Changing a nanobody against a Rufibacter carboxypeptidase regulatory-like domain

The nanobody covers a patch of strands and adjoining loops on a carboxypeptidase regulatory-like domain-containing protein from Rufibacter. The patch mixes exposed hydrophobic side chains with lysines, glutamines and open backbone groups. All structures and shifts in binding described here come from computation, not experiment.

Target sequence: MKPRYQFIFITSLLFLTSCDCYQRVQGKVVDLKSGLPLENVSVSNPVKENSKTETDSLGQFELAGISGGFSCPPMSVVVEKAGFKRLETSIPAGGFQVIKLEKSE

Starting nanobody: QVQLVESGGGLVQAGGSLRLSCAASRSSLGIASMGWYRQAPGKQRELVADIQINGETHYADSVKGRFTIARDNAKNTAYLQMNSLKPEDTAVYYCNAFPPGLKAPQLWGQGTQVTVSS

Predicted structure:
Amino acid sequence: MKPRYQFIFITSLLFLTSCDCYQRVQGKVVDLKSGLPLENVSVSNPVKENSKTETDSLGQFELAGISGGFSCPPMSVVVEKAGFKRLETSIPAGGFQVIKLEKSE
Amino acid sequence: QVQLVESGGGLVQAGGSLRLSCAASRSSLGIASMGWYRQAPGKQRELVADIQINGETHYADSVKGRFTIARDNAKNTAYLQMNSLKPEDTAVYYCNAFPPGLKAPQLWGQGTQVTVSS
Repeated sequence: MKPRYQFIFITSLLFLTSCDCYQRVQGKVVDLKSGLPLENVSVSNPVKENSKTETDSLGQFELAGISGGFSCPPMSVVVEKAGFKRLETSIPAGGFQVIKLEKSE
Repeated sequence: QVQLVESGGGLVQAGGSLRLSCAASRSSLGIASMGWYRQAPGKQRELVADIQINGETHYADSVKGRFTIARDNAKNTAYLQMNSLKPEDTAVYYCNAFPPGLKAPQLWGQGTQVTVSS
């Protein structure tokens, strides 16, 4: 029985507690003028590589990421769809936002 | 379940003012977006104004400078102050609200008639 090696592994596991912040944001994207949901809208975090999603048929999206540090900052998002004006905004971590896109003309 | 209580509206002469209100009852959480759409006979429903929980607003071009939307987050209530009313503003005005959360559907009020006589 070799309990001494487990003490070393246990102390290493305690060192894995992290100050990282889990950023999860949710929302709905709708057409500003009609109020109807917009499908296949790109929602991306411009400061994180490969952090993006698309809205579903009900205009719904969820985007998650990990941010280091002691506080969980709002997630920056860029919202884009062909034929609509590009919108950049921020959503509080754990927050829900309704995003209204205006057609480009 | 969130319920919308609309009030205000009525008949006014051109140049007059009206104030609409829309209260979202039975919600312990702030309503993400509130506003009004309107529909005149024979026309498509169109945005008038909306306001987000953070105070950001949008207005239709046809009402900018004449209408002001505001909200009281403590009461989950939005107000639409309509000044310098024109006969073209005659329509049924529908409150629209987005409760928080992905699964909560957007809500529409029953509508409030606004009639502006010349």

Numbering is sequential along each chain, with no antibody scheme. The nanobody's CDR1 and CDR2 meet the strand bearing target F96, V98 and K100, while its framework lies against the loop from target L32 to G35. CDR3 reaches target Q26, K28, V30 and Q60. Each mutant is made from, and compared with, the best design so far, called the parent. All changes are in the nanobody.

Mutant 1. The changes are S to F at position 33, F to W at position 98, L to A at position 102 and A to Q at position 104. The predicted effect is strongly negative, and the complex cannot be modelled reliably. In the parent, nanobody F98 rests against target V30 and V98, and nanobody L102 against target Q26 and Q60. Enlarging one and trimming the other may spoil the fit.

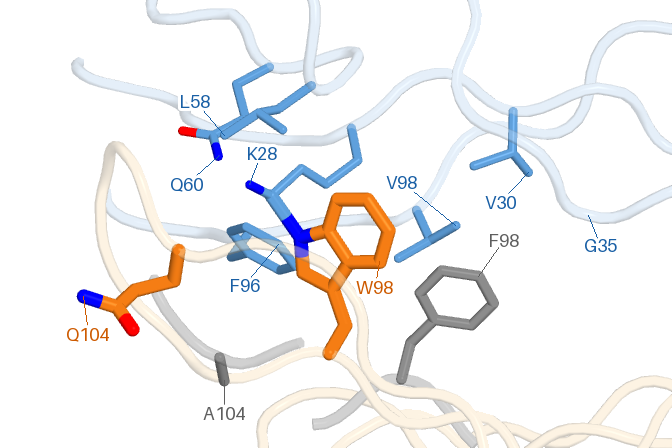
F to W at position 98 and A to Q at position 104 near target K28, V30 and V98, with old side chains gray, new ones orange and target residues blue. Dashes in these pictures mark polar contacts in a single prediction; the text follows the consensus of the predictions, so the two can differ.

Mutant 2. This combines D to I at position 50, G to Y at position 101 and L to Q at position 102. Predicted binding falls sharply, with no dependable placement of the nanobody. Isoleucine cannot make the salt bridge that CDR2's D50 forms with target K100, a plausible cost, though the other changes may contribute.

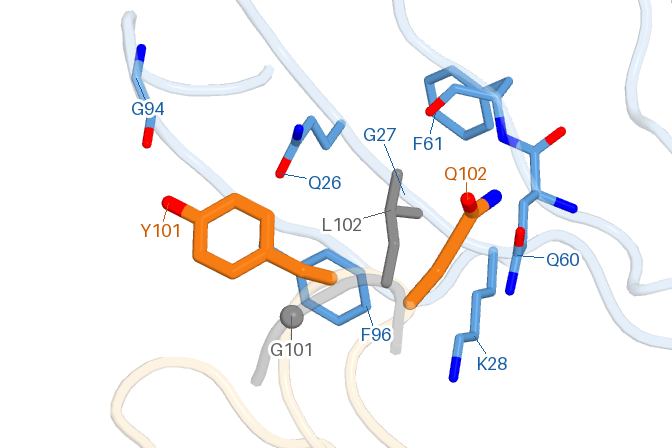
L to Q at position 102 and G to Y at position 101, laid onto the parent's pose near target Q26, Q60 and F96.

Mutant 3. With S to D at position 33, P to H at position 100, G to K at position 101 and L to F at position 102, the predicted effect is neutral. Nanobody F102 spreads across target Q26, Q60, F61 and E62, and nanobody H100 meets target F96. However, nanobody D33 lacks serine's hydrogen bond to target K100 and only grazes target V98. Gains and losses may cancel, and the parent stays.

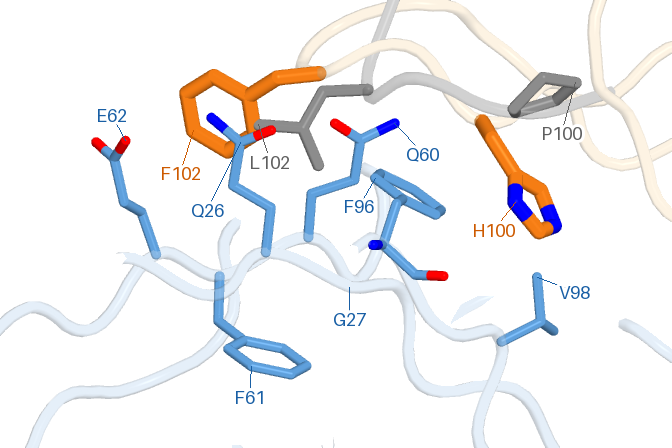
L to F at position 102 and P to H at position 100 beside target Q60, F61, E62 and F96.

Mutant 4. P to A at position 100 and P to W at position 105 have a negative predicted effect. The alanine settles against target F96, but the tryptophan finds no lasting partner, and nanobody L102 loses its backbone hydrogen bonds to target K28 and Q60. Replacing both prolines may loosen CDR3.

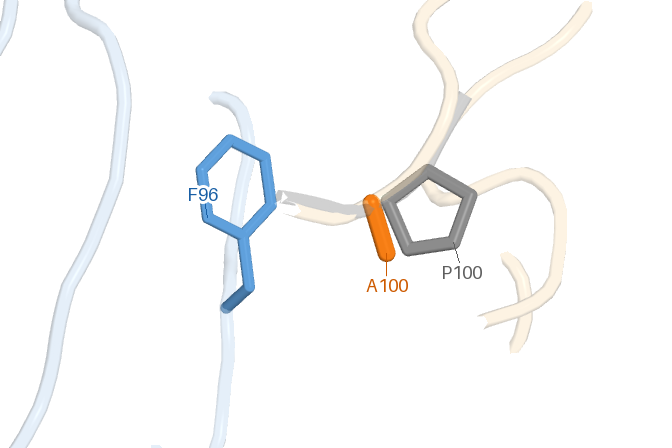
P to A at position 100 beside target F96.

Mutant 5. For G to V at position 101 with A to L at position 104, the predicted effect is positive, and this becomes the parent. The contacts do not explain it: the valine brushes target K28 and F96 as glycine did, and position 104 keeps its backbone hydrogen bond to target K28. The larger side chains may help shape CDR3.

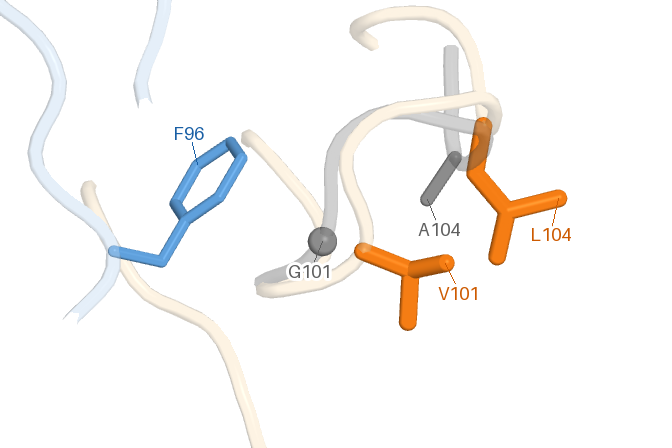
G to V at position 101 and A to L at position 104, shown with target F96.

Mutant 6. Q to E at position 52, F to V at position 98 and P to Y at position 105 come out negative in the prediction. The smaller side chain at 98 still touches target V98 but no longer reaches target K28 or V30. Unlike glutamine, the glutamate cannot donate a hydrogen bond to the backbone of target V98. The tyrosine's new contact with target L58 apparently does not compensate.

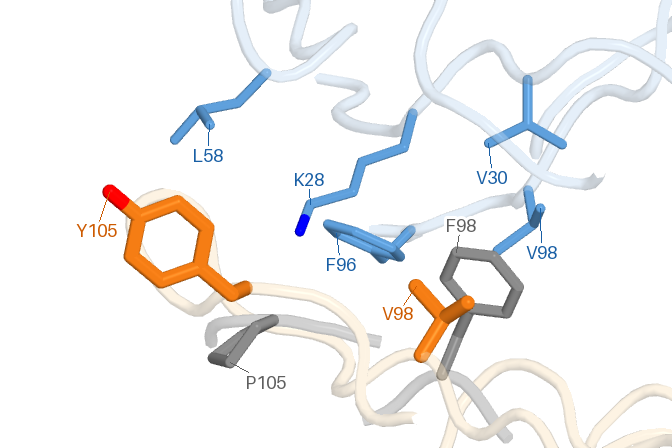
F to V at position 98 and P to Y at position 105 near target V30, L58 and V98.

Mutant 7. Pairing S to E at position 33 with F to I at position 98 gives a negative predicted effect. The glutamate gains a salt bridge to target K100, while the isoleucine trades contact with target V30 for target F96. Nanobody Q52 also loses its hydrogen bond. The missing aromatic ring is a reasonable suspect, since valine also failed to reach target V30.

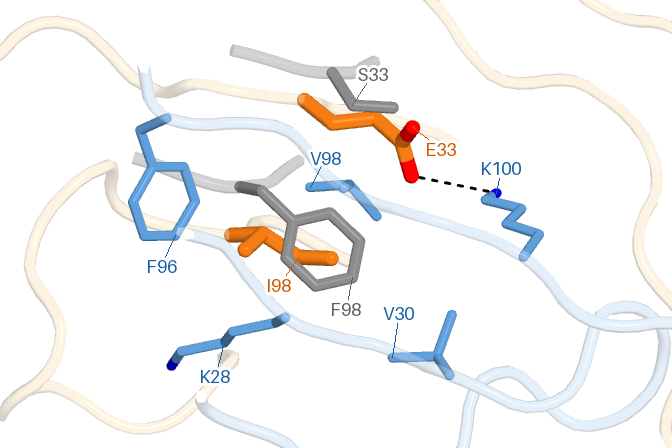
F to I at position 98 and S to E at position 33 with target V30, F96, V98 and K100.

Mutant 8. Here CDR3 takes F to A at position 98, V to Q at position 101, L to H at position 102 and P to E at position 105. The predicted effect is heavily negative, and the model settles on no trustworthy complex. Losing the hydrophobic bulk of nanobody F98 and L102 together probably leaves too little to hold the loop against the strands.

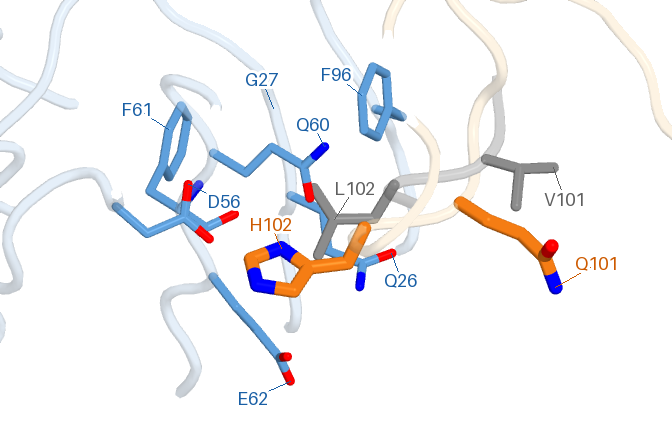
L to H at position 102 and V to Q at position 101 near target Q26, Q60 and F96.

Mutant 9. The changes are G to R at position 30, S to E at position 33, Q to N at position 52 and P to A at position 100. Their predicted effect is positive, and all carry forward in a new parent. Nanobody E33 again bridges to target K100, now with nanobody F98 intact, and the alanine lies against target F96. These are the likeliest gains, since neither the arginine nor the asparagine makes steady contact. The improvement comes despite nanobody L47 and H58 leaving target L32.

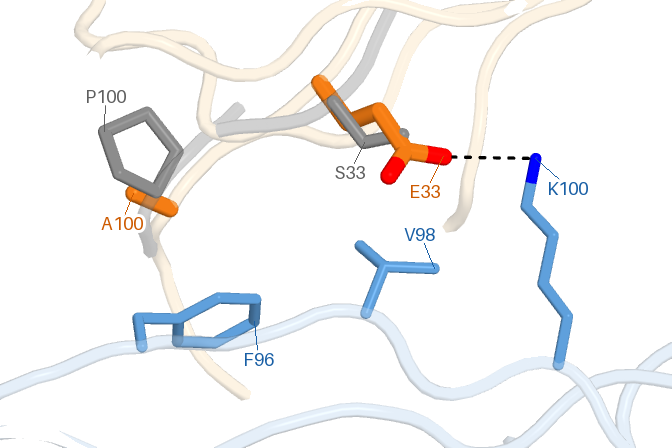
S to E at position 33 and P to A at position 100 beside target F96, V98 and K100.

Mutant 10. P to I at position 99 and L to D at position 104 leave predicted binding about level. The aspartate replaces a backbone hydrogen bond to target K28 with a salt bridge and touches target L58, while the isoleucine makes no stable contact. Meanwhile nanobody L102 pulls away from target Q26, Q60 and F96, perhaps offsetting the new charge pair. Neither change is kept.

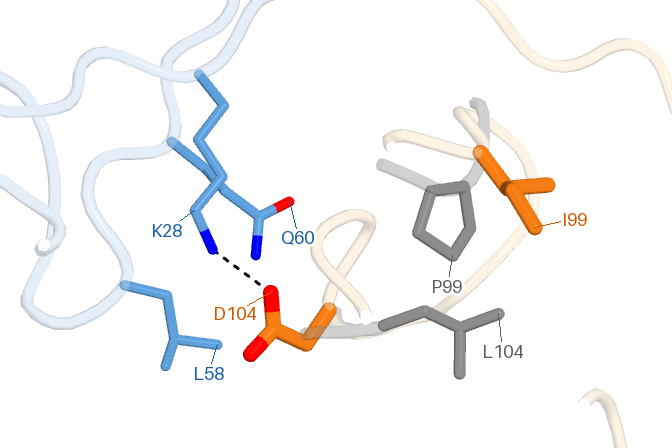
L to D at position 104 and P to I at position 99 with target K28, L58 and Q60.

Mutant 11. A large negative effect is predicted for F to G at position 98, V to L at position 101, L to A at position 102 and P to D at position 105. No credible binding arrangement emerges. As in mutant 8, the side chains covering target V30, V98, Q26 and Q60 are replaced, this time with ones too small to fill the space.

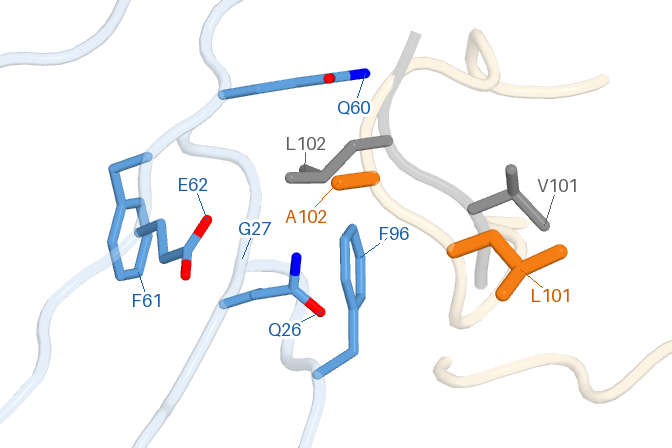
L to A at position 102 and V to L at position 101 near target Q26, Q60 and F96.

Mutant 12. With D to E at position 50, V to M at position 101 and L to S at position 102, the predicted effect is strongly negative. The glutamate preserves the salt bridge to target K100. The serine hydrogen bonds to target Q26 and, through its backbone, to target Q60, but gives up leucine's packing against target Q60 and F96. That lost coverage may matter, as may the methionine, which only skims target F96.

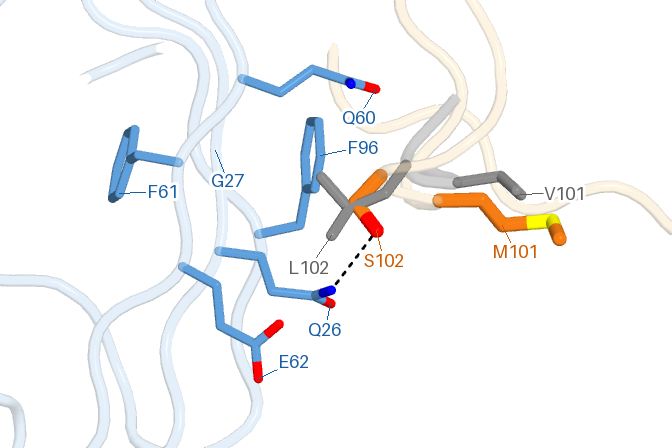
L to S at position 102 and V to M at position 101 beside target Q26, Q60 and F96.

Mutant 13. E to W at position 33 and V to M at position 101 are markedly negative for predicted binding. Tryptophan lies against target V98 and K100 but cannot pair with the lysine's charge, suggesting that bulk is no substitute for the salt bridge. The methionine also appeared in mutant 12, so it may share the blame.

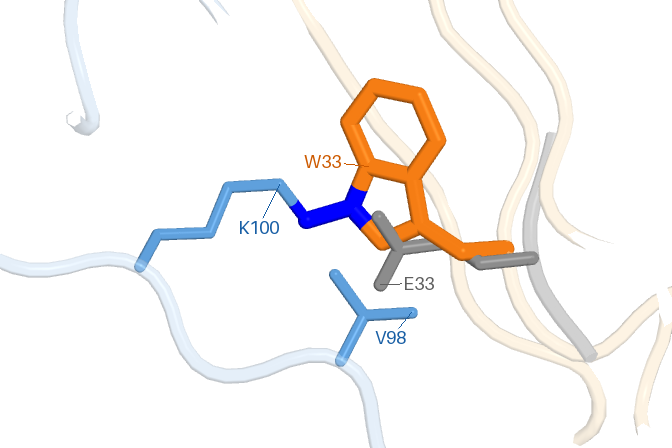
E to W at position 33 beside target V98 and K100.

Mutant 14. Two starting residues return, through E to S at position 33 and L to A at position 104. The predicted effect is negative by a wide margin. Serine keeps the contact with target V98 but loses the salt bridge to target K100, while alanine preserves the backbone bond to target K28. This points toward the glutamate, although leucine at 104 also arrived in an improved mutant.

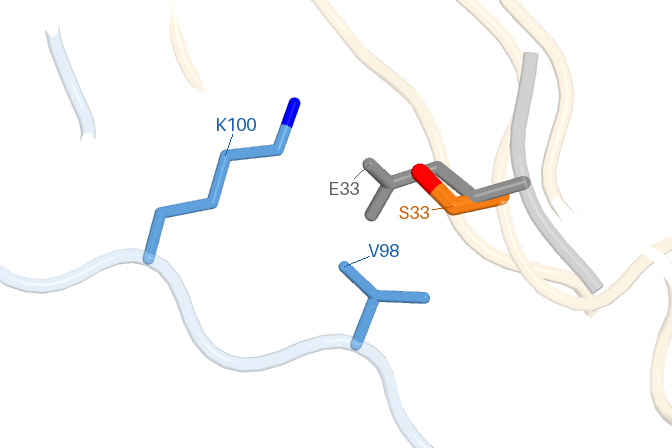
E to S at position 33 beside target V98 and K100.

Mutant 15. For F to Y at position 98, L to K at position 102, K to F at position 103 and L to I at position 104, the prediction shows little difference, so the parent stands. Tyrosine keeps a ring against target V30 and V98 and adds a hydrogen bond to the backbone of target G35. That may balance the new lysine and phenylalanine, which merely brush target Q60. Leucine at 102 is thus not indispensable.

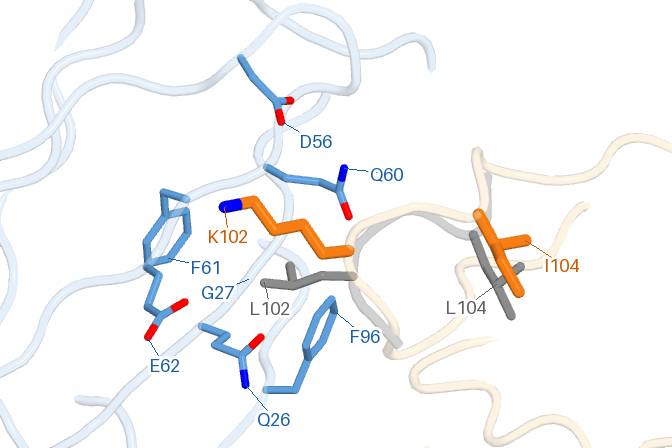
L to K at position 102 and L to I at position 104 near target Q26, Q60 and E62.

Mutant 16. This mutant carries E to M at position 33, D to Y at position 50, P to Y at position 99 and L to H at position 102. The predicted effect is severely negative, with the nanobody's placement left uncertain. Both acidic partners of target K100 are gone, a likely cause, though the CDR3 changes cannot be excluded.

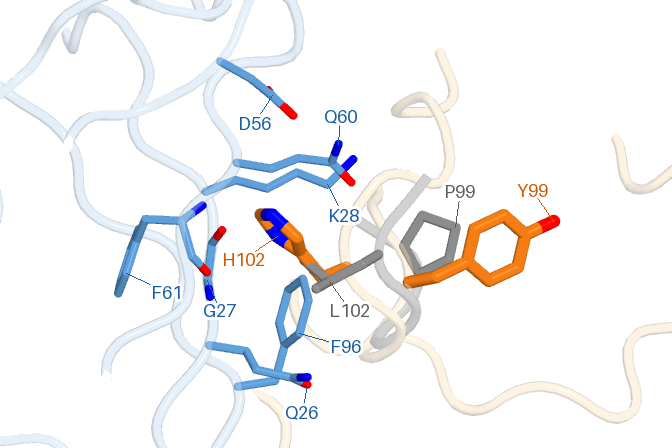
L to H at position 102 and P to Y at position 99, laid onto the parent's pose near target Q26, Q60 and F96.

Mutant 17. S to D at position 28, K to G at position 103 and Q to D at position 106 have a positive predicted effect and form the new parent. Nanobody D106 exchanges glutamine's hydrogen bond to the target G35 backbone for packing and a salt bridge with target K28. The glycine keeps a backbone hydrogen bond to target Q60, and nanobody L104 shifts its own from target K28 to Q60. Nanobody D28 makes no steady contact, so the new charge pair is the most evident explanation.

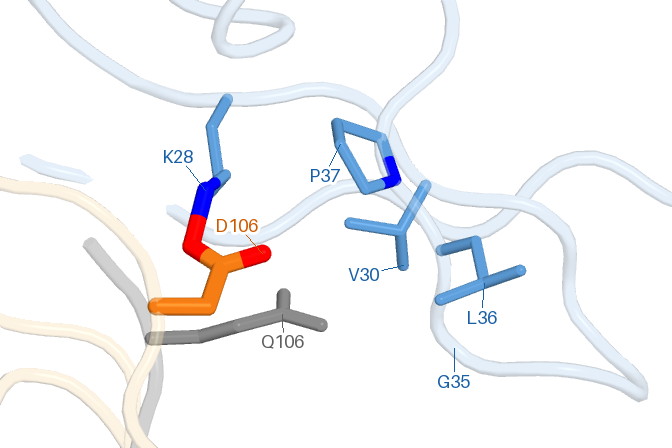
Q to D at position 106 near target K28, G35 and P37.

Mutant 18. With F to Y at position 98, A to P at position 100 and G to P at position 103, the predicted effect is negative. Tyrosine again reaches the backbone of target G35, and proline at 100 still touches target F96. Proline at 103, however, has no backbone NH and restricts the loop's shape, which may explain why both it and nanobody L104 lose their hydrogen bonds to target Q60.

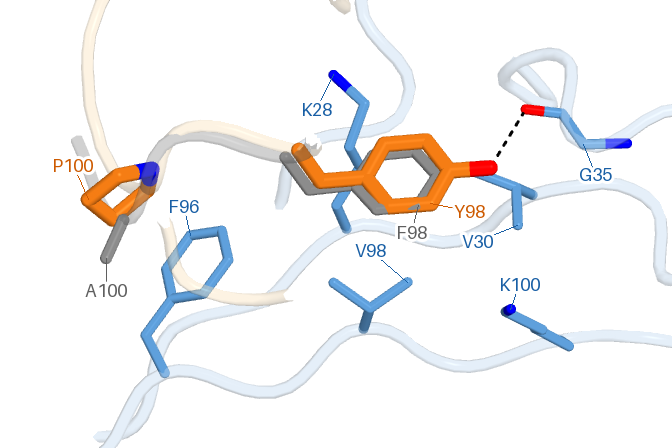
F to Y at position 98 and A to P at position 100 with target V30, G35, F96 and V98.

Mutant 19. D to R at position 50, F to V at position 98, P to K at position 105 and D to T at position 106 are predicted to have a negative effect. The salt bridges from 50 to target K100 and from 106 to target K28 disappear, and valine again falls short of target V30. The new lysine's contact with target L58 seems too little to make up for this.

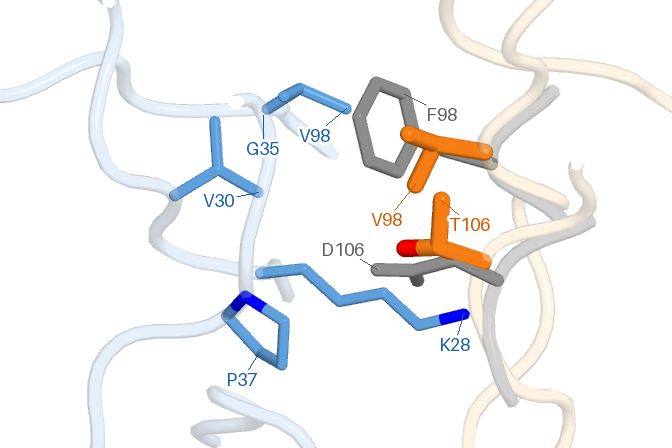
F to V at position 98 and D to T at position 106 near target K28, V30 and V98.

The best design is mutant 17, which accumulates the changes of mutants 5, 9 and 17. Its predicted binding is far better than the starting nanobody's, and its interface is modelled with confidence.

Final nanobody: QVQLVESGGGLVQAGGSLRLSCAASRSDLRIAEMGWYRQAPGKQRELVADININGETHYADSVKGRFTIARDNAKNTAYLQMNSLKPEDTAVYYCNAFPAVLGLPDLWGQGTQVTVSS

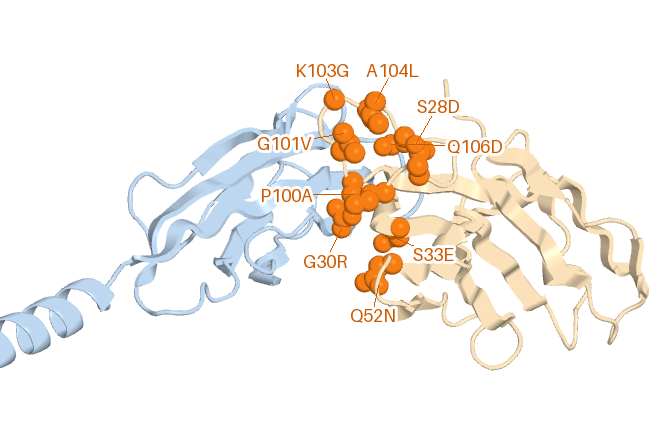
The final complex, with the target pale blue, the nanobody pale orange and side chains that differ from the start as orange spheres.

Since changes always came in groups, the preferences at individual positions are inferences. The predictions favor acidic side chains facing the target's lysines: nanobody E33 and D50 at target K100, and nanobody D106 at target K28. Between these, they favor phenylalanine at nanobody position 98, covering target V30 and V98, with tyrosine the only substitute seen in a mutant that held level. Leucine suits position 102, against target Q26, Q60 and E62, although phenylalanine and lysine each appear in a neutral mutant.

Around this core, the favored design sets nanobody A32 and A100 against target F96, and bonds the backbone of nanobody G103 and L104 to target Q60. Framework residues Y37, R45 and W108 hold the loop from target K33 to G35. Nanobody V101 and the leucine side chain at 104 are worth retaining, though contacts do not explain their role.

The predictions argue against removing the acids near target K100, putting bulky hydrophobic residues at nanobody position 33, shrinking positions 98 or 102, and placing proline at 103. An added contact is favored mainly when the existing packing and charge pairs survive it.